A nanobody was modelled against a calycin-like domain-containing protein from Bacteroides heparinolyticus, whose sequence here may represent a single domain. All structures and binding effects described were computed, and none was measured.

Target: MIPAAKSIAGSYKGDIKCVVGKSESTFENIAFSLAAPNDATVDITVGTFGNPPMAVPAFTVKGVKVTGTDGAYALPATEFSGTTDAGKKYSGTLQGTFAQEKLIVQIKLQYGAMPMPLICTFTGMKQK

Starting nanobody: QVQLVESGGRLVQTGGSLRLSCAASGDTSSTDYTGWFRQAPGKEREFVAAITRDGDDTYYADSVAGRFTISRDNAKNTVALQMNSLKPEDTAIYYCAAFRIYLFYLLNSYWGQGTQVTVSS

Computed backbone of the complex, before any changes:
């Protein structure tokens, strides 16, 4: 039996839908990378999305718990924070589910002095 | 083009109240929000409050939630910020702004010249 975190580790491609206030945007072919440094957690790297020069740079959420069994897993909410290379502070929560090779991740992201959080939902398939 | 003019900033005592007003002129159709930002000396400009163009939704920074109220009077084309329970840390230049948001970017932003609010101990 492969541990839950190791079972979902890998590369993913899919769409990310982002909502801020009443505005909605969708970006296709966005990469998520899940690394399993241990049997219980994954580190999730969110690939850059948005159109340059107005893009969200890539960032990593470490220590995301993976629970569940038998190919149906949950990623309970994980709080995170960081600073971009340009010095902008960010924070938020990440949660999700995995089943049938499909990863669904919701991210609430507060970025610097922006008026309101960005709510993003990634839906992607595990790449071979 | 949009022009924004703030008024109402002054010196008030801790625990006091103050109402700021922002009068807008010009074509606001390229913006979705009108709101307030503030900047204290030596600090970055920070968000305070915003209201949608139609008035249906309001947003507040955590530091002012429950104390400040933003409202819109479409007949006068003004946006007001009612500030209650003022604290010395609310001391700043308050800027009215009109803007649209894309991801983490303020687009089509217009800014007033600012009005000083000083809260004494």
């Amino acid at each position: 039996m492969i541990p839950a975190a190791k079972s979902i580790a890998g590369s993913y491609k899919g769409d990310i839908k982002c909502v801020v206030g009443k505005s909605e945007s969708t970006f296709e072919n966005i990469a998520f990378s899940l690394a399993a440094p241990n049997d219980a957690t994954v580190d999730i790297t969110v690939g850059t999305f948005g159109n340059p020069p107005m893009a969200v740079p890539a960032f990593t959420v470490k220590g995301v718990k993976v629970t569940g069994t038998d190919g149906a897993y949950a990623l309970p909410a994980t709080e995170f924070s960081g600073t971009t290379d340009a010095g902008k502070k960010y924070s938020g929560t990440l949660q999700g589910t995995f089943a049938q090779e499909k990863l669904i991740v919701q991210i609430k992201l507060q970025y610097g002095a922006m008026p309101m959080p960005l709510i993003c939902t990634f839906t992607g398939m595990k790449q071979k | 083009q949009v022009q924004l003019v703030e008024s109402g900033g002054r010196l008030v005592q801790t625990g006091g109240s103050l109402r700021l007003s922002c009068a807008a002129s010009g074509d606001t159709s390229s913006t979705d929000y009108t709101g307030w930002f503030r900047q204290a000396p030596g600090k970055e400009r920070e968000f305070v409050a915003a209201i949608t163009r139609d008035g249906d939704d309001t947003y507040y920074a955590d530091s002012v939630a429950g104390r400040f109220t933003i409202s819109r009077d479409n007949a006068k084309n003004t946006v007001a910020l009612q500030m209650n329970s003022l604290k010395p840390e609310d001391t700043a230049i308050y800027y009215c702004a009109a803007f649209r948001i894309y991801l983490f970017y303020l687009l089509n932003s217009y800014w007033g010249q600012g009005t000083q609010v000083t809260v004494s101990s």

Residues are numbered sequentially along each chain, without an antibody numbering scheme. The nanobody bound mainly through CDR3, where residues 101 to 107 lay against a largely nonpolar target surface including Val20, Phe27, Met54, Val56 and the Met114-Pro115-Met116 loop. The binder's Tyr33, Phe47, Tyr59 and Phe99 also met that loop, and its Asp57 formed a salt bridge with target Lys22. Each variant was compared with the parent, the best design at that point.

I101V/L103Y changed two CDR3 residues. Ile101 had touched target Val20, Pro115 and Met116, and Leu103 had touched Cys18, Phe27, Val56 and Leu118. Predicted affinity fell sharply, and no reliable binding mode emerged. A phenol may have been ill suited to the nonpolar site around residue 103, though the shorter valine could also have contributed.

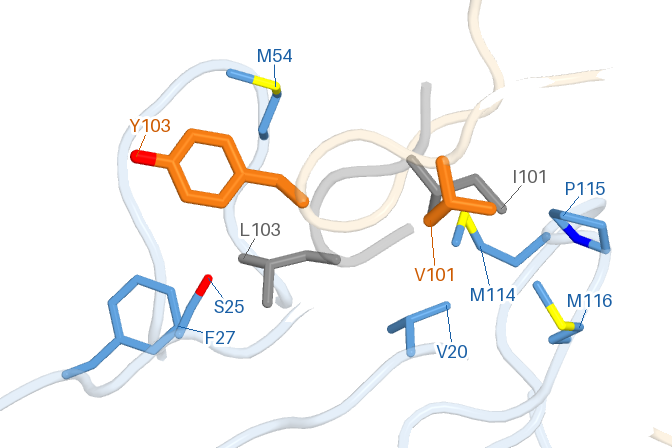
I101V/L103Y near target Val20, Phe27, Met54 and Met114 to Met116, with old side chains in gray, new ones in orange and target residues in blue. These views use one predicted model apiece and draw its polar contacts as dashes; the text counts only contacts that most of the models share.

Y59E replaced a CDR2 tyrosine that rested on target Met116. This was computed to be strongly unfavorable, leaving the nanobody without a well-defined placement. A carboxylate was probably a poor neighbor for methionine, and it added negative charge close to the binder's own Asp57.

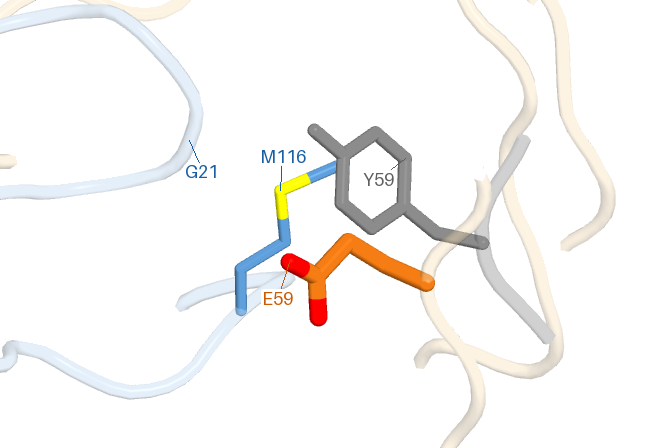
Y59E beside target Gly21 and Met116.

F104N removed a CDR3 ring that contacted target Val56, Leu109, Tyr111, Met114 and Leu118. The variant was a better predicted binder and became the parent. Asn104 touched only Tyr111, and the binder's Leu103 lost its contact with Cys18. The diminished packing did not explain the gain, although a small polar residue may have let the loop settle with less strain.

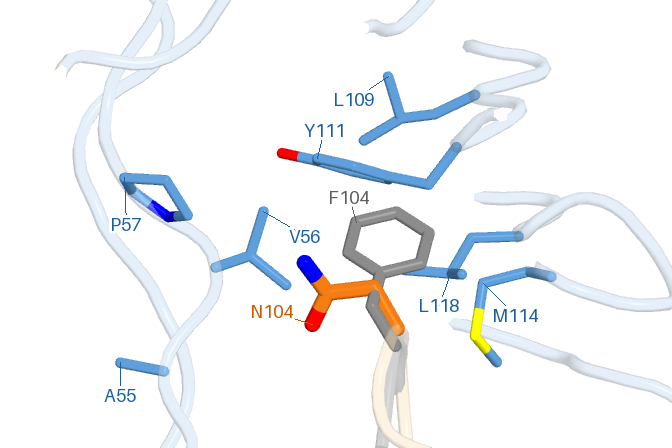
F104N among target Val56, Leu109, Tyr111, Met114 and Leu118.

Y33F/Y105V altered tyrosines in CDR1 and CDR3. Tyr33 had lain against target Met116, while Tyr105 had covered Met54 and Ala55 and hydrogen-bonded to the Ala55 backbone. The calculation heavily disfavored the pair and gave no dependable complex. Both hydroxyls were gone, along with the ring at 105, and the effects of these losses could not be separated.

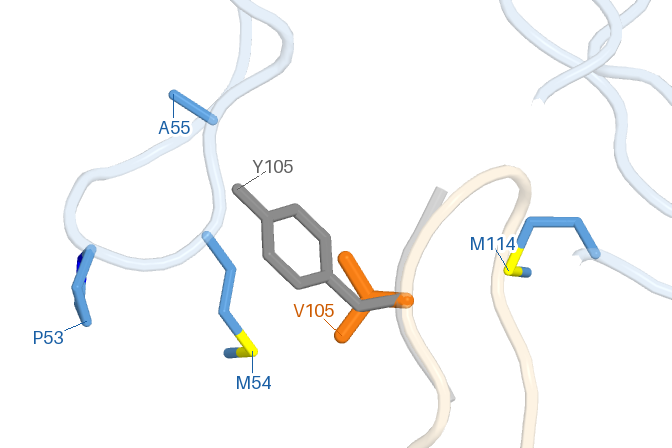
Y105V, overlaid on the parent's pose, near target Pro53, Met54, Ala55 and Met114.

I101L/N104F exchanged the isoleucine touching target Val20 and Met114 to Met116 for its isomer, and restored phenylalanine where Asn104 met Tyr111. Predicted affinity fell. Leu101 gained a backbone hydrogen bond to target Ser23 but lost Met114, and Phe104 reached Val56, Tyr111 and Met114. The binder's Tyr33 bonded to the Lys22 backbone, while its Tyr105 stopped packing against Ala55. Since the reverse change at 104 had helped on its own, the returning ring was the likelier cause.

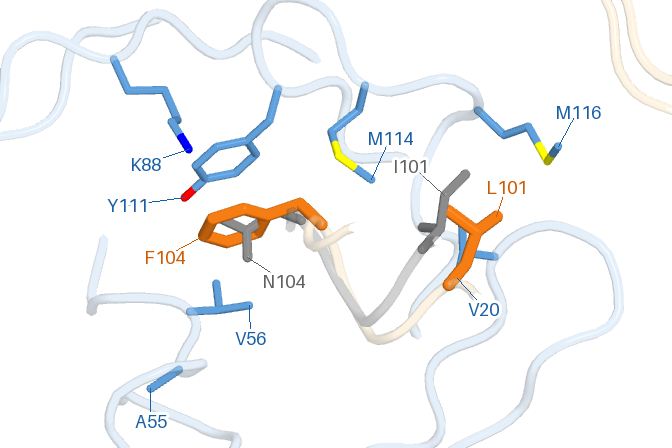
I101L/N104F with target Val20, Val56, Tyr111, Met114 and Met116.

In Y102F/Y105I, both of the original CDR3 tyrosines contacted target Met54, and Tyr105 also held Ala55 through packing and a backbone hydrogen bond. The result was a much poorer predicted binder whose position on the target was uncertain. Isoleucine, like valine, could supply neither a flat ring nor a side-chain hydrogen bond, which cast suspicion on position 105.

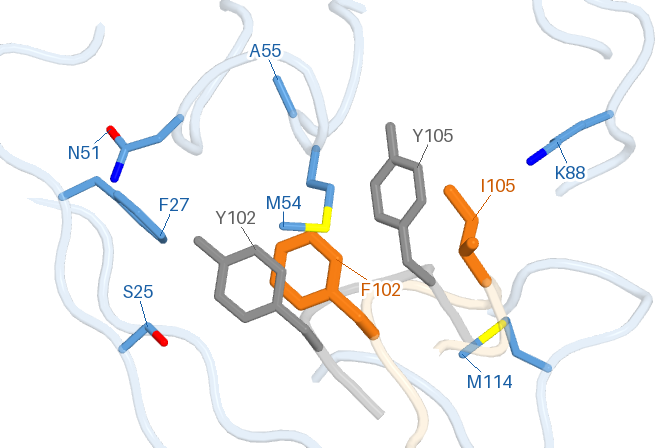
Y102F/Y105I, superimposed on the parent's pose, near target Ser25, Phe27, Met54 and Ala55.

L103Y/Y105I replaced the leucine lying against target Phe27, Val56 and Leu118, together with the tyrosine at Met54 and Ala55. The combination was computed to be highly unfavorable, with no credible docking. Each substitution had already appeared in a variant that behaved this way, so either a buried hydroxyl at 103 or a lost one at 105 might have been responsible.

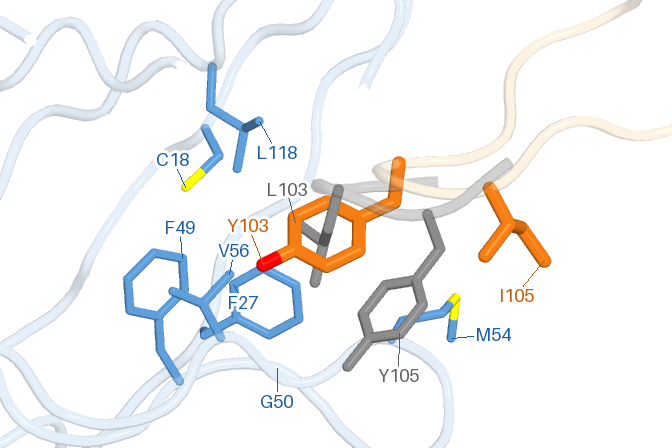
L103Y/Y105I with target Cys18, Phe27, Phe49, Met54, Val56 and Leu118.

I101P/L106M changed two CDR3 residues that shared target Met114 and Pro115, with Ile101 also reaching Val20 and Met116. Predicted affinity was essentially unchanged, and the parent was retained. Pro101 kept only Val20 and Met116, whereas Met106 preserved both of leucine's contacts. The binder gained hydrogen bonds from Tyr33 to the Lys22 backbone and from the Asn104 backbone to target Lys88. These may have offset the lost packing, which included Leu103 on Leu118 and Tyr105 on Ala55.

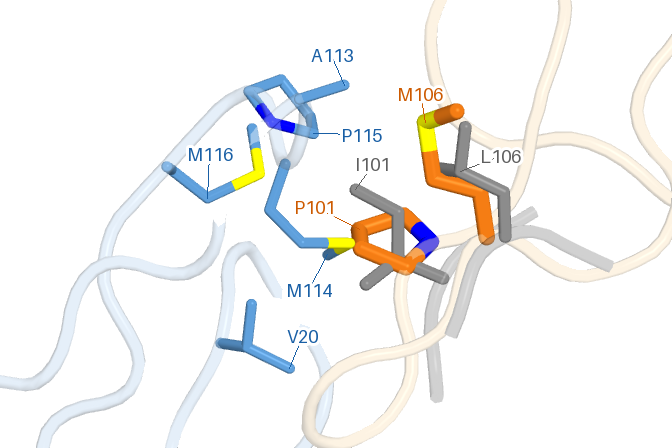
I101P/L106M beside target Val20 and Ala113 to Met116.

F99M/I101F moved an aromatic ring within CDR3. Phe99 had sat on target Pro115, and Ile101 between Val20 and the Met114 to Met116 loop. Predicted affinity dropped steeply, and the complex could not be modelled with confidence. Aromatic rings pack well against proline, so methionine may have been an inadequate replacement, or phenylalanine may have been too bulky at 101.

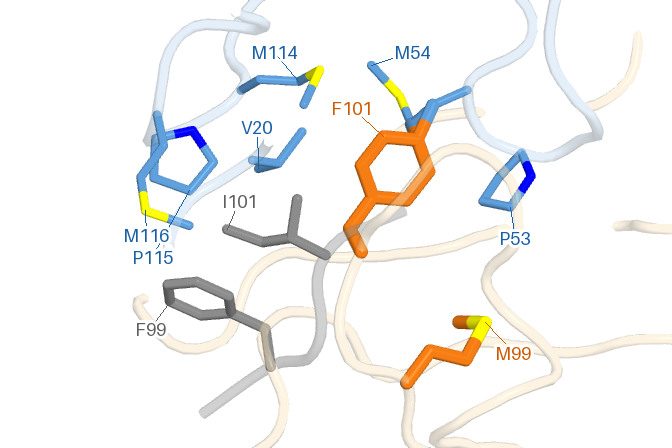
F99M/I101F near target Val20, Met114, Pro115 and Met116.

Y59A/L103F shortened the residue on target Met116 and enlarged the one against Phe27, Val56 and Leu118. The calculation disfavored this variant. Ala59 still touched Met116, and Phe103 added Cys18, Phe49 and Gly50. The binder's Tyr33 and Thr52 made new contacts with Lys22, and Phe37 with Pro115. However, it lost the Asp57 salt bridge, the contact of Tyr102 with Met54 and the hydrogen bond from Tyr105 to Ala55. The larger ring may have displaced its neighbors, or alanine may have covered Met116 too thinly.

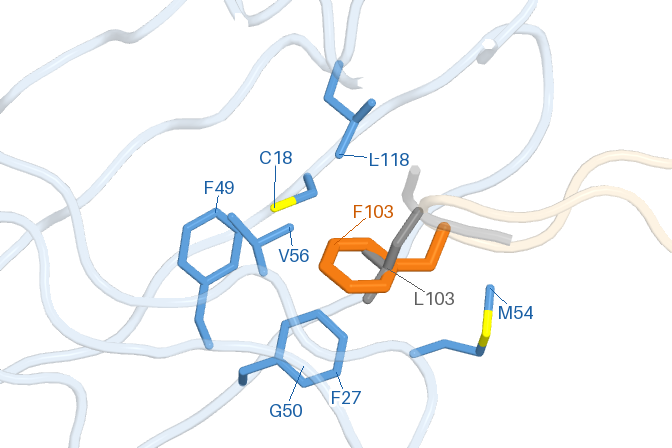
L103F among target Cys18, Phe27, Phe49, Gly50, Val56 and Leu118.

Y33V/I101L altered two residues in contact with target Met116, of which Ile101 also touched Val20, Met114 and Pro115. It was a far poorer predicted binder, with no convincing pose. Leu101 had been compatible with a defined complex earlier, so the loss of Tyr33 was the more plausible cause.

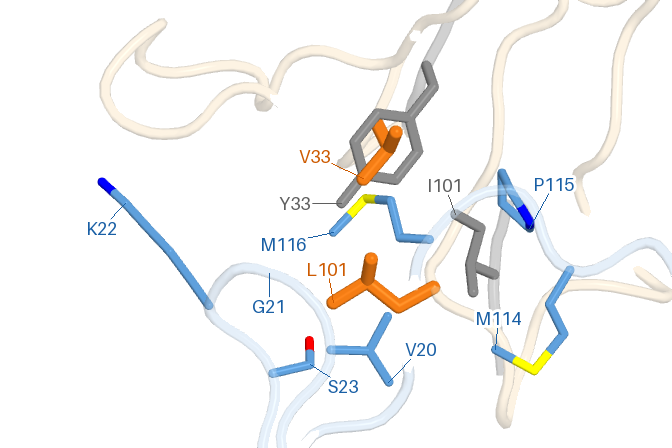
Y33V/I101L near target Val20 to Ser23 and Met114 to Met116.

Y59R/L106M replaced the tyrosine on target Met116 and the leucine on Met114 and Pro115. Predicted affinity rose, and both substitutions joined F104N in the parent. Arg59 maintained the Met116 contact, Met106 touched only Met114, and the binder's Asp57 no longer paired with Lys22. These contacts offered no clear explanation. Arginine's long chain may have covered Met116 while its charge suited the acidic CDR2 better than glutamate's had, but its contribution was not isolated.

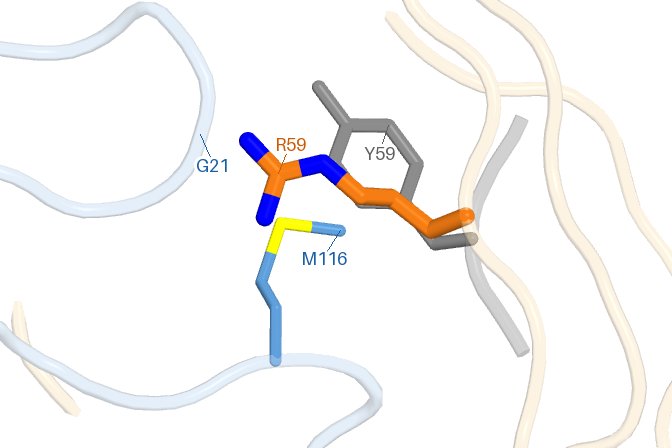
Y59R beside target Gly21 and Met116.

Y102W enlarged the CDR3 ring resting on target Met54. The substitution was computed to be unfavorable. Trp102 kept that contact and added a hydrogen bond to target Ser25, so the cost presumably lay in accommodating the larger indole or stripping water from the polar groups.

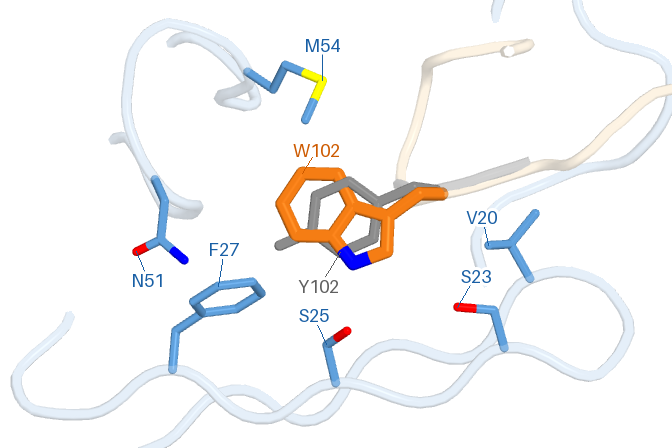
Y102W near target Ser23, Ser25, Phe27 and Met54.

I101L/Y102F made conservative changes to the isoleucine on target Val20 and Met114 to Met116 and the tyrosine on Met54. The calculation favored the pair, which was carried forward. Leu101 retained all of isoleucine's contacts and formed a backbone hydrogen bond to target Ser23, while Phe102 stayed on Met54. Leucine's different branching may have let the backbone approach Ser23, and the hydroxyl at 102 appeared dispensable. Both substitutions had occurred in poorer variants, suggesting that their earlier partners had been the problem.

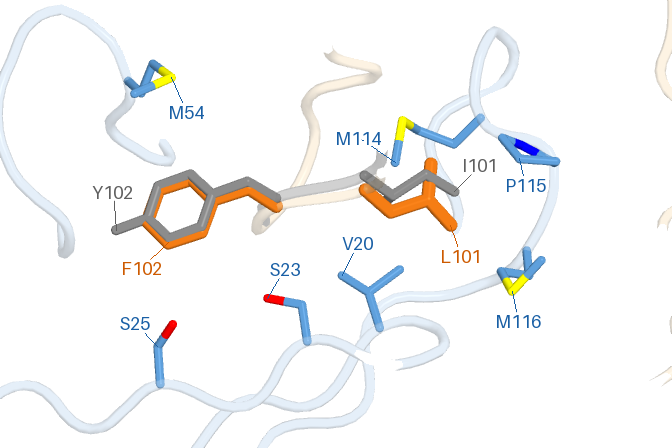
I101L/Y102F with target Val20, Ser23, Met54 and Met114 to Met116.

D32E/N104R lengthened the CDR1 aspartate touching target Lys22 and the asparagine touching Tyr111. Predicted affinity fell greatly, and no binding mode could be assigned reliably. A long, charged side chain at 104 may have clashed with its mostly nonpolar surroundings, although an effect of Glu32 could not be excluded.

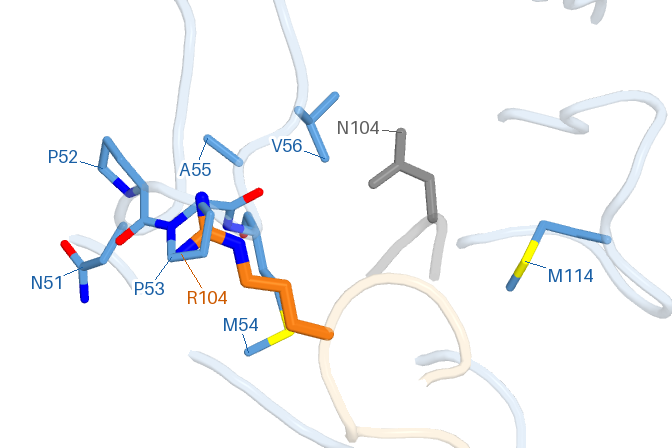
N104R, placed on the parent's pose, near target Asn51 to Val56 and Met114.

The best design therefore carried Y59R/I101L/Y102F/F104N/L106M. It was a much better predicted binder than the starting nanobody, and its interface was modelled with confidence.

Final nanobody: QVQLVESGGRLVQTGGSLRLSCAASGDTSSTDYTGWFRQAPGKEREFVAAITRDGDDTRYADSVAGRFTISRDNAKNTVALQMNSLKPEDTAIYYCAAFRLFLNYMLNSYWGQGTQVTVSS

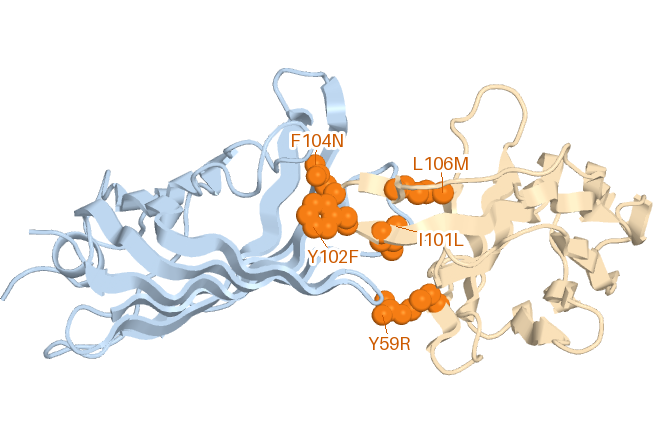
The final complex, with the target in pale blue, the binder in pale orange and side chains that differ from the start as orange spheres.

Overall, the predictions favored a binder that surrounded the target's methionines and Pro115 with moderately sized nonpolar groups. In the best design, Phe37, Phe47 and Phe99 met Pro115, Tyr33 and Arg59 met Met116, and Phe102, Tyr105 and Leu107 met Met54. Leu101 spanned Val20 and the Met114 to Met116 loop and bonded to Ser23 through its backbone. Leu103 occupied the site formed by Cys18, Phe27 and Val56, and Tyr105 hydrogen-bonded to the backbone of Pro53 and Ala55. At the polar edge, the binder's Asp32, Thr52 and Asp56 engaged target Lys22, with Asp56 supplying the salt bridge.

The calculation preferred asparagine to phenylalanine at binder position 104, accepted methionine at 106, and disfavored glutamate at 59 and tryptophan at 102. Every variant that replaced Tyr33 or Tyr105, or put an aromatic ring at 101 or 103, was a poorer predicted binder, though each also carried a second substitution. The predictions thus favored keeping both tyrosines and the aliphatic residues at 101 and 103, and gave no support to adding bulk simply to make more contacts.